# Substitutions in a minibinder against 6,7-dimethyl-8-ribityllumazine synthase

The target was bacterial 6,7-dimethyl-8-ribityllumazine synthase.

Target sequence: MTKVIEGDFSANTAKFTLVVGRFNSAIVDNLCAGAIDTLRRQGVPEANITVVRVPGAYEMPLAAQRVAAKGGTDAIIALGAVIRGGTPHFDFVAGECSSGLARVSLDHDIPIAFGVLTTDTIEQAVERSGTKAGNKGADVAMTALEMVSLLRNIG

Starting binder sequence: SEKEEKVYQMLKEAIEDVYRKYDPDMSEEEVEEQARKIAKNLLEEYKANPEDQYVILKGKKYYIKDLLQ

Co-folded model of the target and the binder:
């Protein structure tokens, strides 16, 4: 019989660090509120949630690396918003953020949930940051909870 | 300035339209408050670095850099 290993959302004694960009702060603060609300609704104590503010998405990998290396955090949730302009700057920032966070996650064996909006339009970013269409911050908070549980189950 | 106020109002209107479309039960007071917060933030960011960001109103694309010139 196939053995299936899954996570759940019960890792509420775990500690989470949210790495939160300041750029596009009105949008990103909505993501952050959604993430914190979600963790709290799943039973994570407020004392187990730490917020680290960074200038923007490009700075997230270094901050996440320091958080991971310090210890005491079970999962990292990256929250930011990068909205496309017509120049290659958007692709560079989004790519370096995504690639850098993936490297930190693998190098430090820590789940990093990617809640950085990378959208073509302002409207798309607003849509995904606290409308009935969803809150990406809430979604990645659930991902972080599941990943902590999953990794514990793998052993 | 007059150009900045126009950009702010265009951003605010576009954002209000998103909330009305996706949260039709949201009060007009809350729609306006959220749109104001986001539009003010985006105007400040785009004044400093407008690149090729744009806003869509009634199906037409308006580049922020063009509106601020």
């Amino acid at each position: 019989m196939t053995k299936v290993i899954e996570g759940d959302f019960s890792a509420n004694t775990a500690k989470f660090t949210l790495v939160v960009g300041r750029f596009n702060s009105a949008i990103v603060d909505n993501l952050c509120a959604g993430a914190i609300d979600t963790l709290r609704r799943q039973g994570v104590p407020e004392a187990n949630i730490t917020v680290v503010r960074v200038p923007g998405a490009y700075e997230m990998p270094l901050a996440a690396q320091r958080v991971a290396a310090k210890g005491g955090t079970d999962a990292i949730i990256a929250l930011g918003a990068v909205i496309r302009g017509g120049t290659p700057h958007f692709d560079f920032v989004a790519g370096e953020c995504s690639s850098g966070l993936a490297r930190v996650s693998l190098d430090h064996d820590i789940p990093i949930a990617f809640g950085v909006l990378t959208t073509d339009t302002i409207e798309q970013a607003v849509e995904r940051s606290g409308t009935k269409a969803g809150n990406k911050g809430a979604d990645v908070a659930m991902t972080a909870l599941e990943m902590v549980s999953l990794l514990r189950n793998i052993g | 300035s007059e150009k900045e106020e126009k950009v702010y109002q265009m951003l605010k209107e576009a954002i209000e339209d998103v909330y009305r479309k996706y949260d039709p039960d949201m009060s007009e007071e809350e729609v306006e408050e959220q749109a104001r917060k986001i539009a003010k933030n985006l105007l400040e960011e785009y004044k400093a670095n407008p690149e090729d960001q744009y806003v869509i109103l009634k199906g037409k694309k308006y580049y922020i850099k063009d509106l601020l010139q």

All structures and outcomes described here were computed predictions, and none was measured experimentally.

## Round 1: I64->M

Once I64->M was made in the binder, the predicted interaction with the target was strengthened. Position 64, in helix 3, had no stable target contact as either isoleucine or methionine. Elsewhere, binder Y22 gained a hydrogen bond to target E127, so the benefit may have been indirect. This variant replaced the starting design as the baseline, the best design so far, on which further substitutions were made.

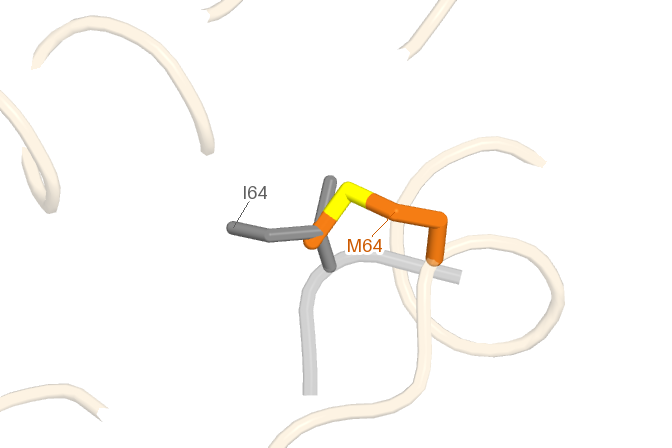
Close-up of I64->M, with the old side chain gray and the new one orange; target residues, otherwise blue, are too distant to be drawn. Dashes in these pictures mark polar contacts in a single prediction; the text follows the consensus of the predictions, so the two can differ.

## Round 2: V18->Y/N41->Y

The predicted consequence of V18->Y/N41->Y was greatly weakened binding. In the baseline, V18 of helix 1 rested against target E123, V126 and E127. N41 of helix 2 lay against target N24 and A26 and hydrogen-bonded to the backbone of S25 and A26. The variant could not be placed reliably on the target. Tyrosine may have been too bulky at either site, but the two effects could not be separated.

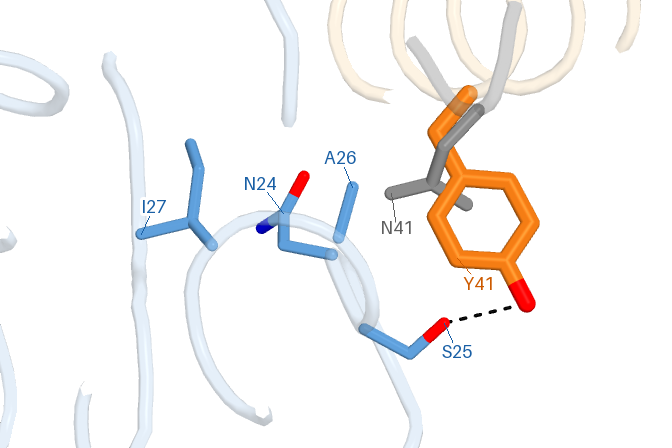
Close-up of N41->Y with target N24, S25, A26 and I27.

## Round 3: I15->D

The I15->D variant was expected to bind much more weakly than the baseline. I15, in helix 1, had nestled against target I122 and V126, and with aspartate no dependable binding arrangement emerged. A likely reason was the cost of stripping water from a carboxylate beside hydrophobic side chains that offered it no polar partner.

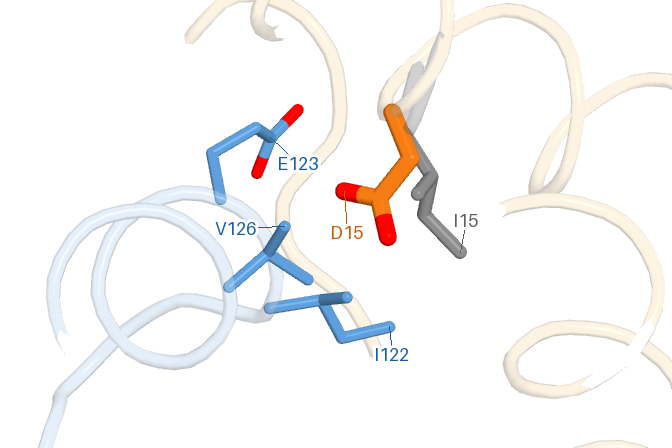
I15->D superimposed on the baseline's pose, with target I122, E123 and V126.

## Round 4: I38->V/Y54->L

I38->V/Y54->L seemed to hurt predicted binding severely. In helix 2, I38 had touched target A26, I27 and V126, whereas the shorter valine no longer reached V126. In strand 1, Y54 had lain against target G85, sharing a backbone hydrogen bond with it; leucine only grazed the target's R84 to G86 loop. Binder N41 also lost contact with target N24, although binder L57 gained contact with target I122. Poorer packing at either substituted site could have caused the decline.

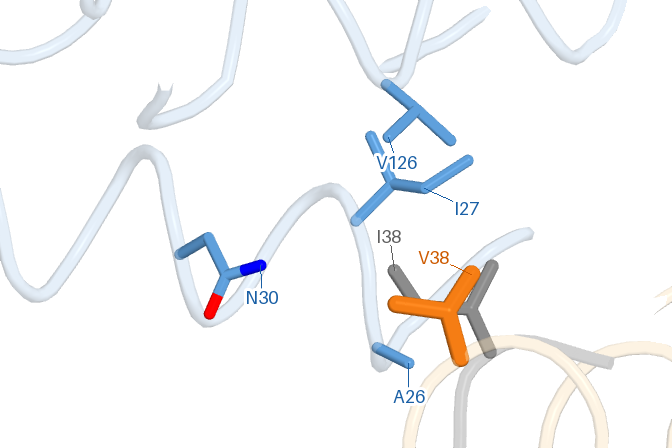
Close-up of I38->V with target A26, I27, N30 and V126.

## Round 5: I38->W/E51->N

Judged against the baseline, the I38->W/E51->N variant's modelled hold on the target was far looser. Its position on the target was too uncertain for new contacts to be assigned. Loop residue E51 had made no lasting contact, so suspicion fell on tryptophan, which probably overfilled the space that I38 occupied beside target A26, I27 and V126. Neither substitution was tested alone, however.

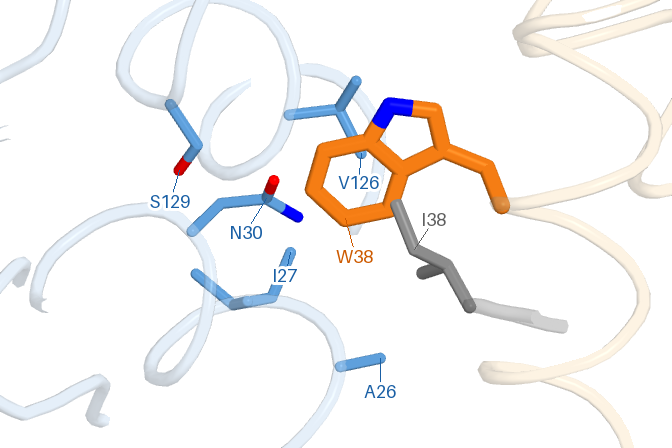
Close-up of I38->W with target A26, I27, N30, V126 and S129.

## Round 6: D23->V/Y46->K

In the D23->V/Y46->K variant, predicted recognition of the target was poorer than in the baseline. Loop residue D23 had touched target T131 and K132 and hydrogen-bonded to the K132 backbone; the nonpolar valine kept only the T131 contact. In helix 2, Y46 had leaned on target I122, whereas lysine hydrogen-bonded to the backbone of target I83. Binder Y22 also lost its hydrogen bond to target E127 and its contact with target A133. The new bond apparently did not offset these losses.

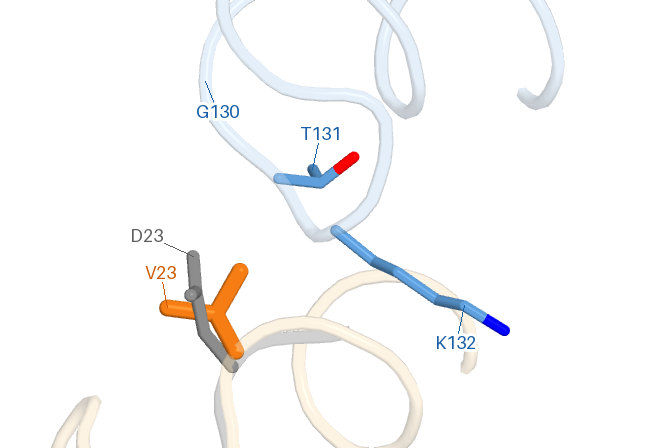
Close-up of D23->V with target G130, T131 and K132.

## Round 7: I15->E/V55->I

Once I15->E/V55->I was introduced, the computed interaction was badly undermined. I15 had met target I122 and V126, and V55 of strand 1 had also met I122, but the variant yielded no credible complex. As with aspartate, a charge beside this hydrophobic patch was the plausible cause, although the extra bulk at position 55 may have contributed.

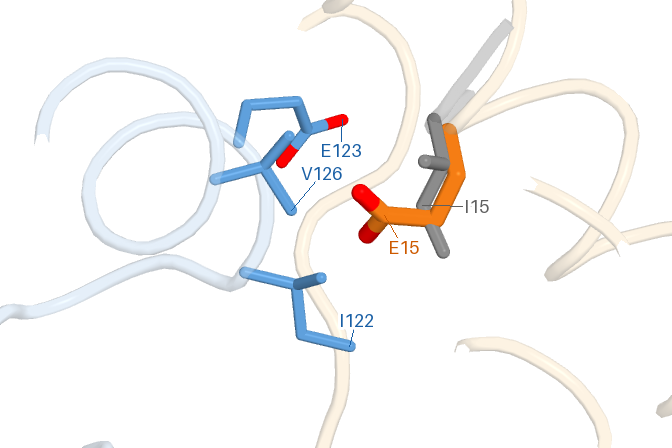
I15->E superimposed on the baseline's pose, with target I122, E123 and V126.

## Round 8: Q53->H/Y54->N

The predicted consequence of Q53->H/Y54->N was roughly preserved binding, and the baseline was retained. Loop residue Q53 had only brushed target G85, and histidine made no persistent contact. N54 gave up the tyrosine's contact and backbone hydrogen bond with G85 and settled against target G86, while binder L57 gained contact with target I122. An aromatic ring at position 54 thus appeared dispensable in this setting, hinting that I38->V had mattered in round 4.

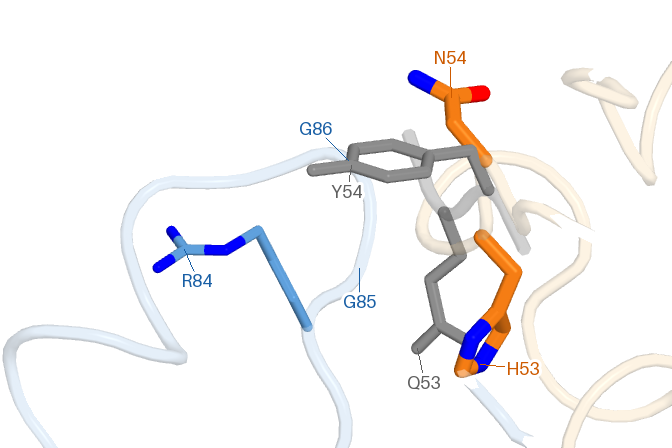
Close-up of Q53->H/Y54->N with target R84, G85 and G86.

## Round 9: I15->N

The I15->N variant was predicted to show far weaker binding than the baseline. Replacing the isoleucine that sat against target I122 and V126 again left the binder without a well-defined placement. Because asparagine is neutral, charge alone could not explain the results at this position. The loss of a hydrophobic side chain fitted all three replacements.

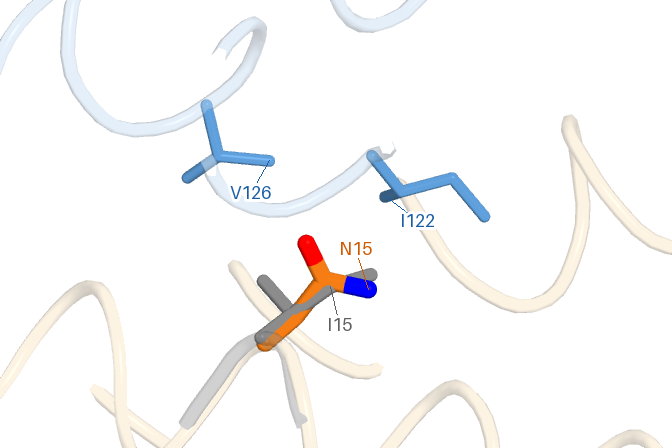
I15->N superimposed on the baseline's pose, with target I122 and V126.

## Round 10: Y22->F/Y54->F

Y22->F/Y54->F appeared to do great harm to modelled binding. Y22, in helix 1, had lain along target E127, T131 and A133 and hydrogen-bonded to E127, while Y54 had bonded to target G85 through its backbone. Without the two hydroxyls, no trustworthy complex was obtained. Since position 54 had tolerated asparagine, the Y22 hydroxyl was the likelier loss. Yet the starting design had engaged the target without that hydrogen bond, so the contacts did not fully explain so large an effect.

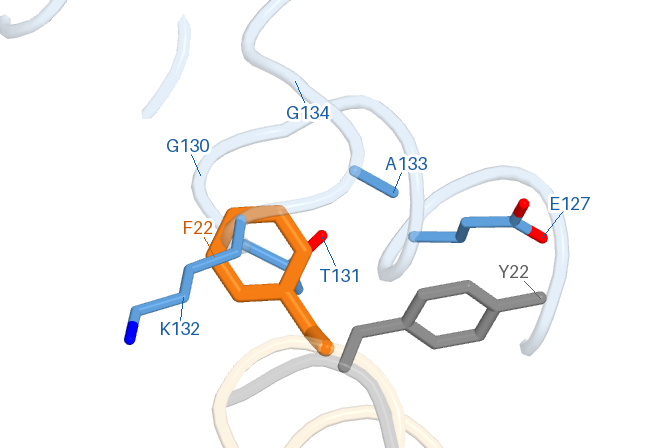
Y22->F superimposed on the baseline's pose, with target E127 and G130 to G134.

## Round 11: V18->F/Q53->D

Compared with the baseline, the V18->F/Q53->D variant had a much looser predicted hold on the target. V18 had fitted against target E123, V126 and E127, Q53 had been marginal at target G85, and the variant's own contacts could not be resolved. Both aromatic replacements of V18 had now accompanied large declines, suggesting crowding against the target helix, though each came with a second substitution.

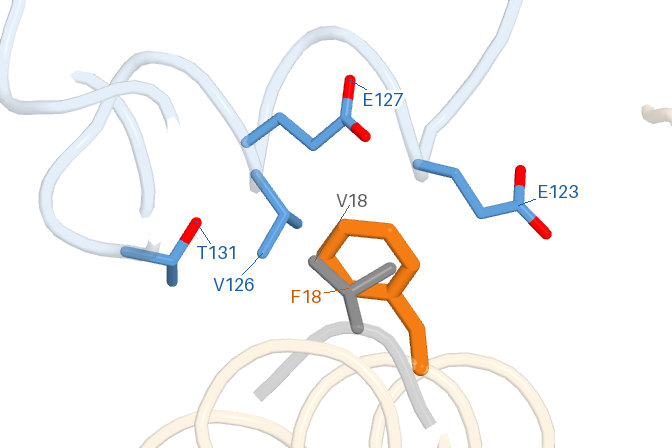
Close-up of V18->F with target E123, V126, E127 and T131.

## Round 12: K58->R

In the K58->R variant, computed recognition of the target was about equal to that of the baseline, which stayed in place. Lysine and arginine at this loop position both hydrogen-bonded to target E123 through their backbone. The exchange kept the positive charge and a bond that did not involve the side chain, which probably explained its neutrality.

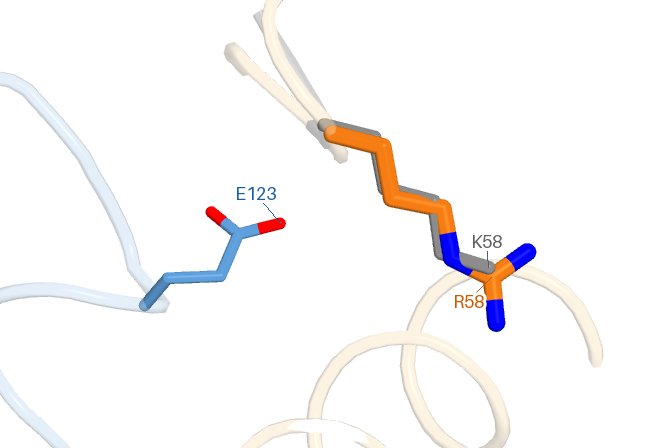
Close-up of K58->R with target E123.

## Round 13: K40->E/K58->R

With K40->E/K58->R in place, the predicted interaction was strengthened, and both substitutions entered the baseline. Position 40, in helix 2, had no sustained target contact before or after, and R58 kept the backbone bond to target E123. As K58->R alone had been neutral, the gain presumably came from K40->E or from the combination. The contacts did not explain it, although a charge reversal can alter helix stability or longer-range electrostatics.

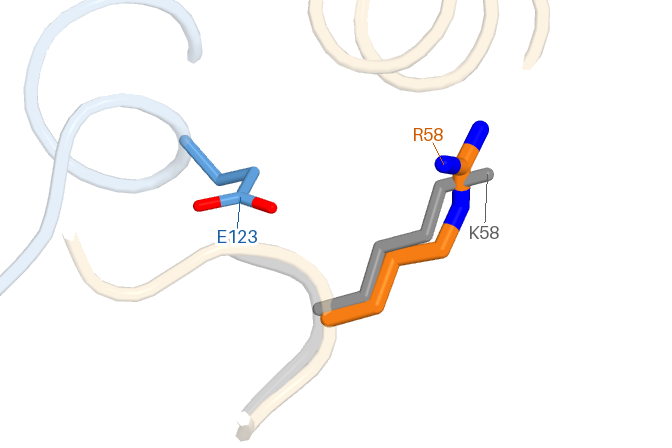
Close-up of the K58->R substitution in this pair, with target E123.

## Round 14: V18->A/V55->A

The modelled consequence of V18->A/V55->A was stronger binding, and this variant became the baseline. A18 kept the valine's contacts with target E123 and V126 but not E127, while A55 only skimmed target I122, on which V55 had rested. Smaller side chains may have let the binder sit more comfortably against the target helix. That reading agreed with the declines in variants carrying larger residues at these positions, but neither alanine could be credited alone.

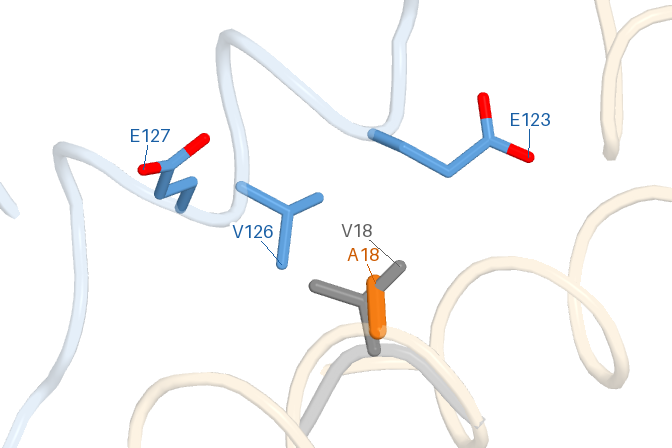
Close-up of V18->A with target E123, V126 and E127.

## Round 15: M26->E

The M26->E variant was expected to bind more weakly than the baseline and was not carried forward. Neither residue at this loop position touched the target consistently. Elsewhere, binder E45 lost a hydrogen bond to the backbone of target N24. The new charge may have disturbed the binder's own packing and shifted helix 2, although the contacts did not establish a mechanism.

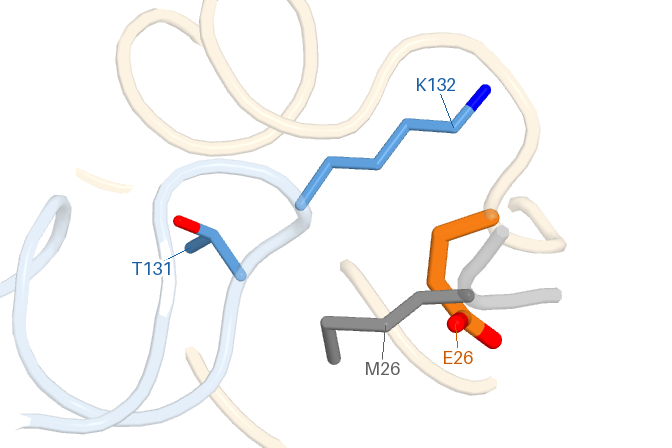
Close-up of M26->E with target T131 and K132.

## Round 16: Y19->I/Q34->L

Y19->I/Q34->L seemed to impair predicted binding greatly, leaving the baseline unchanged. Y19, in helix 1, had pressed against target V126, which isoleucine scarcely reached. Q34, in helix 2, had hydrogen-bonded to target N30, whereas leucine, lacking an amide, made only glancing contact. Binder A18 also lost its contact with V126. Reduced burial of V126 and the missing polar bond could each have contributed.

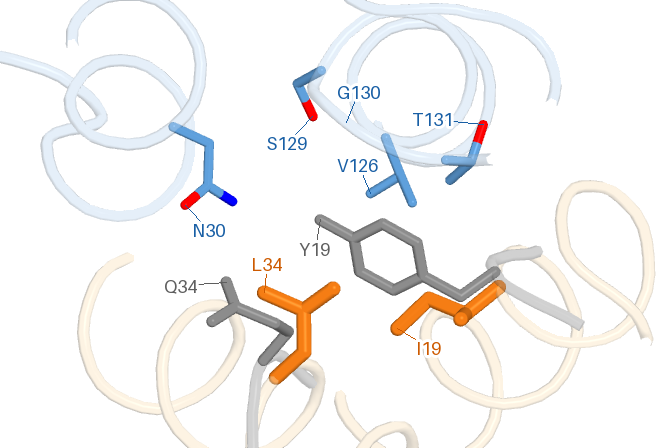
Close-up of Y19->I/Q34->L with target N30, V126, S129, G130 and T131.

## The final design and the target's preferences

The best design was that of round 14, which carried V18->A/K40->E/V55->A/K58->R/I64->M. It was predicted to bind far better than the starting design, through a confidently modelled interface.

Final binder sequence: SEKEEKVYQMLKEAIEDAYRKYDPDMSEEEVEEQARKIAENLLEEYKANPEDQYAILRGKKYYMKDLLQ

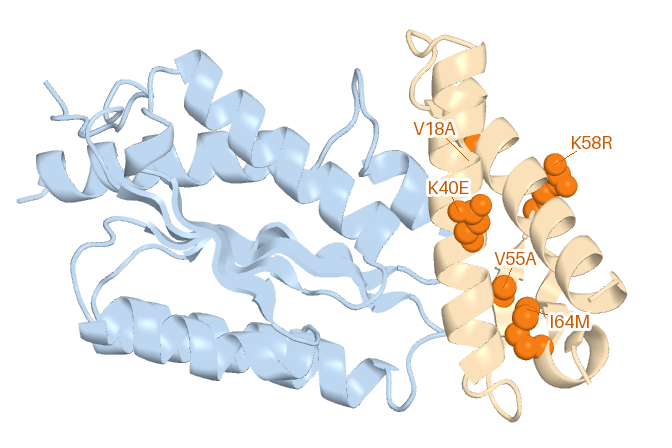
The whole final complex, with the target pale blue, the binder pale orange and the side chains that differ from the start as orange spheres.

The predictions favored hydrophobic cover for the target's helical surface. Binder I15 and L42 met target I122, binder A18 and Y19 met target V126, and binder I38 met target A26 and I27. The evidence for a hydrophobic side chain was clearest at position 15. Paired substitutions further suggested isoleucine at 38, tyrosine at 19 and small residues at 18 and 55.

Around this core, the predictions favored polar partners, often for the target's backbone. Binder D23, N41 and E45 hydrogen-bonded to the backbone of target K132, of S25 and A26, and of N24, respectively. Binder Q34 bonded to target N30, and binder Y22 lay against target E127. Binder positions 54 and 58 bonded through their own backbones to target G85 and E123 and tolerated some change of side chain. Positions 40 and 64 suggested that residues outside the interface also deserved attention.

The predictions disfavored polar or acidic residues at binder position 15 and glutamate at 26. With less certainty, because the substitutions came in pairs, they also argued against aromatic rings at 18, a smaller or much larger residue at 38, tyrosine at 41, and removal of the hydrogen-bonding groups at 22, 23 and 34.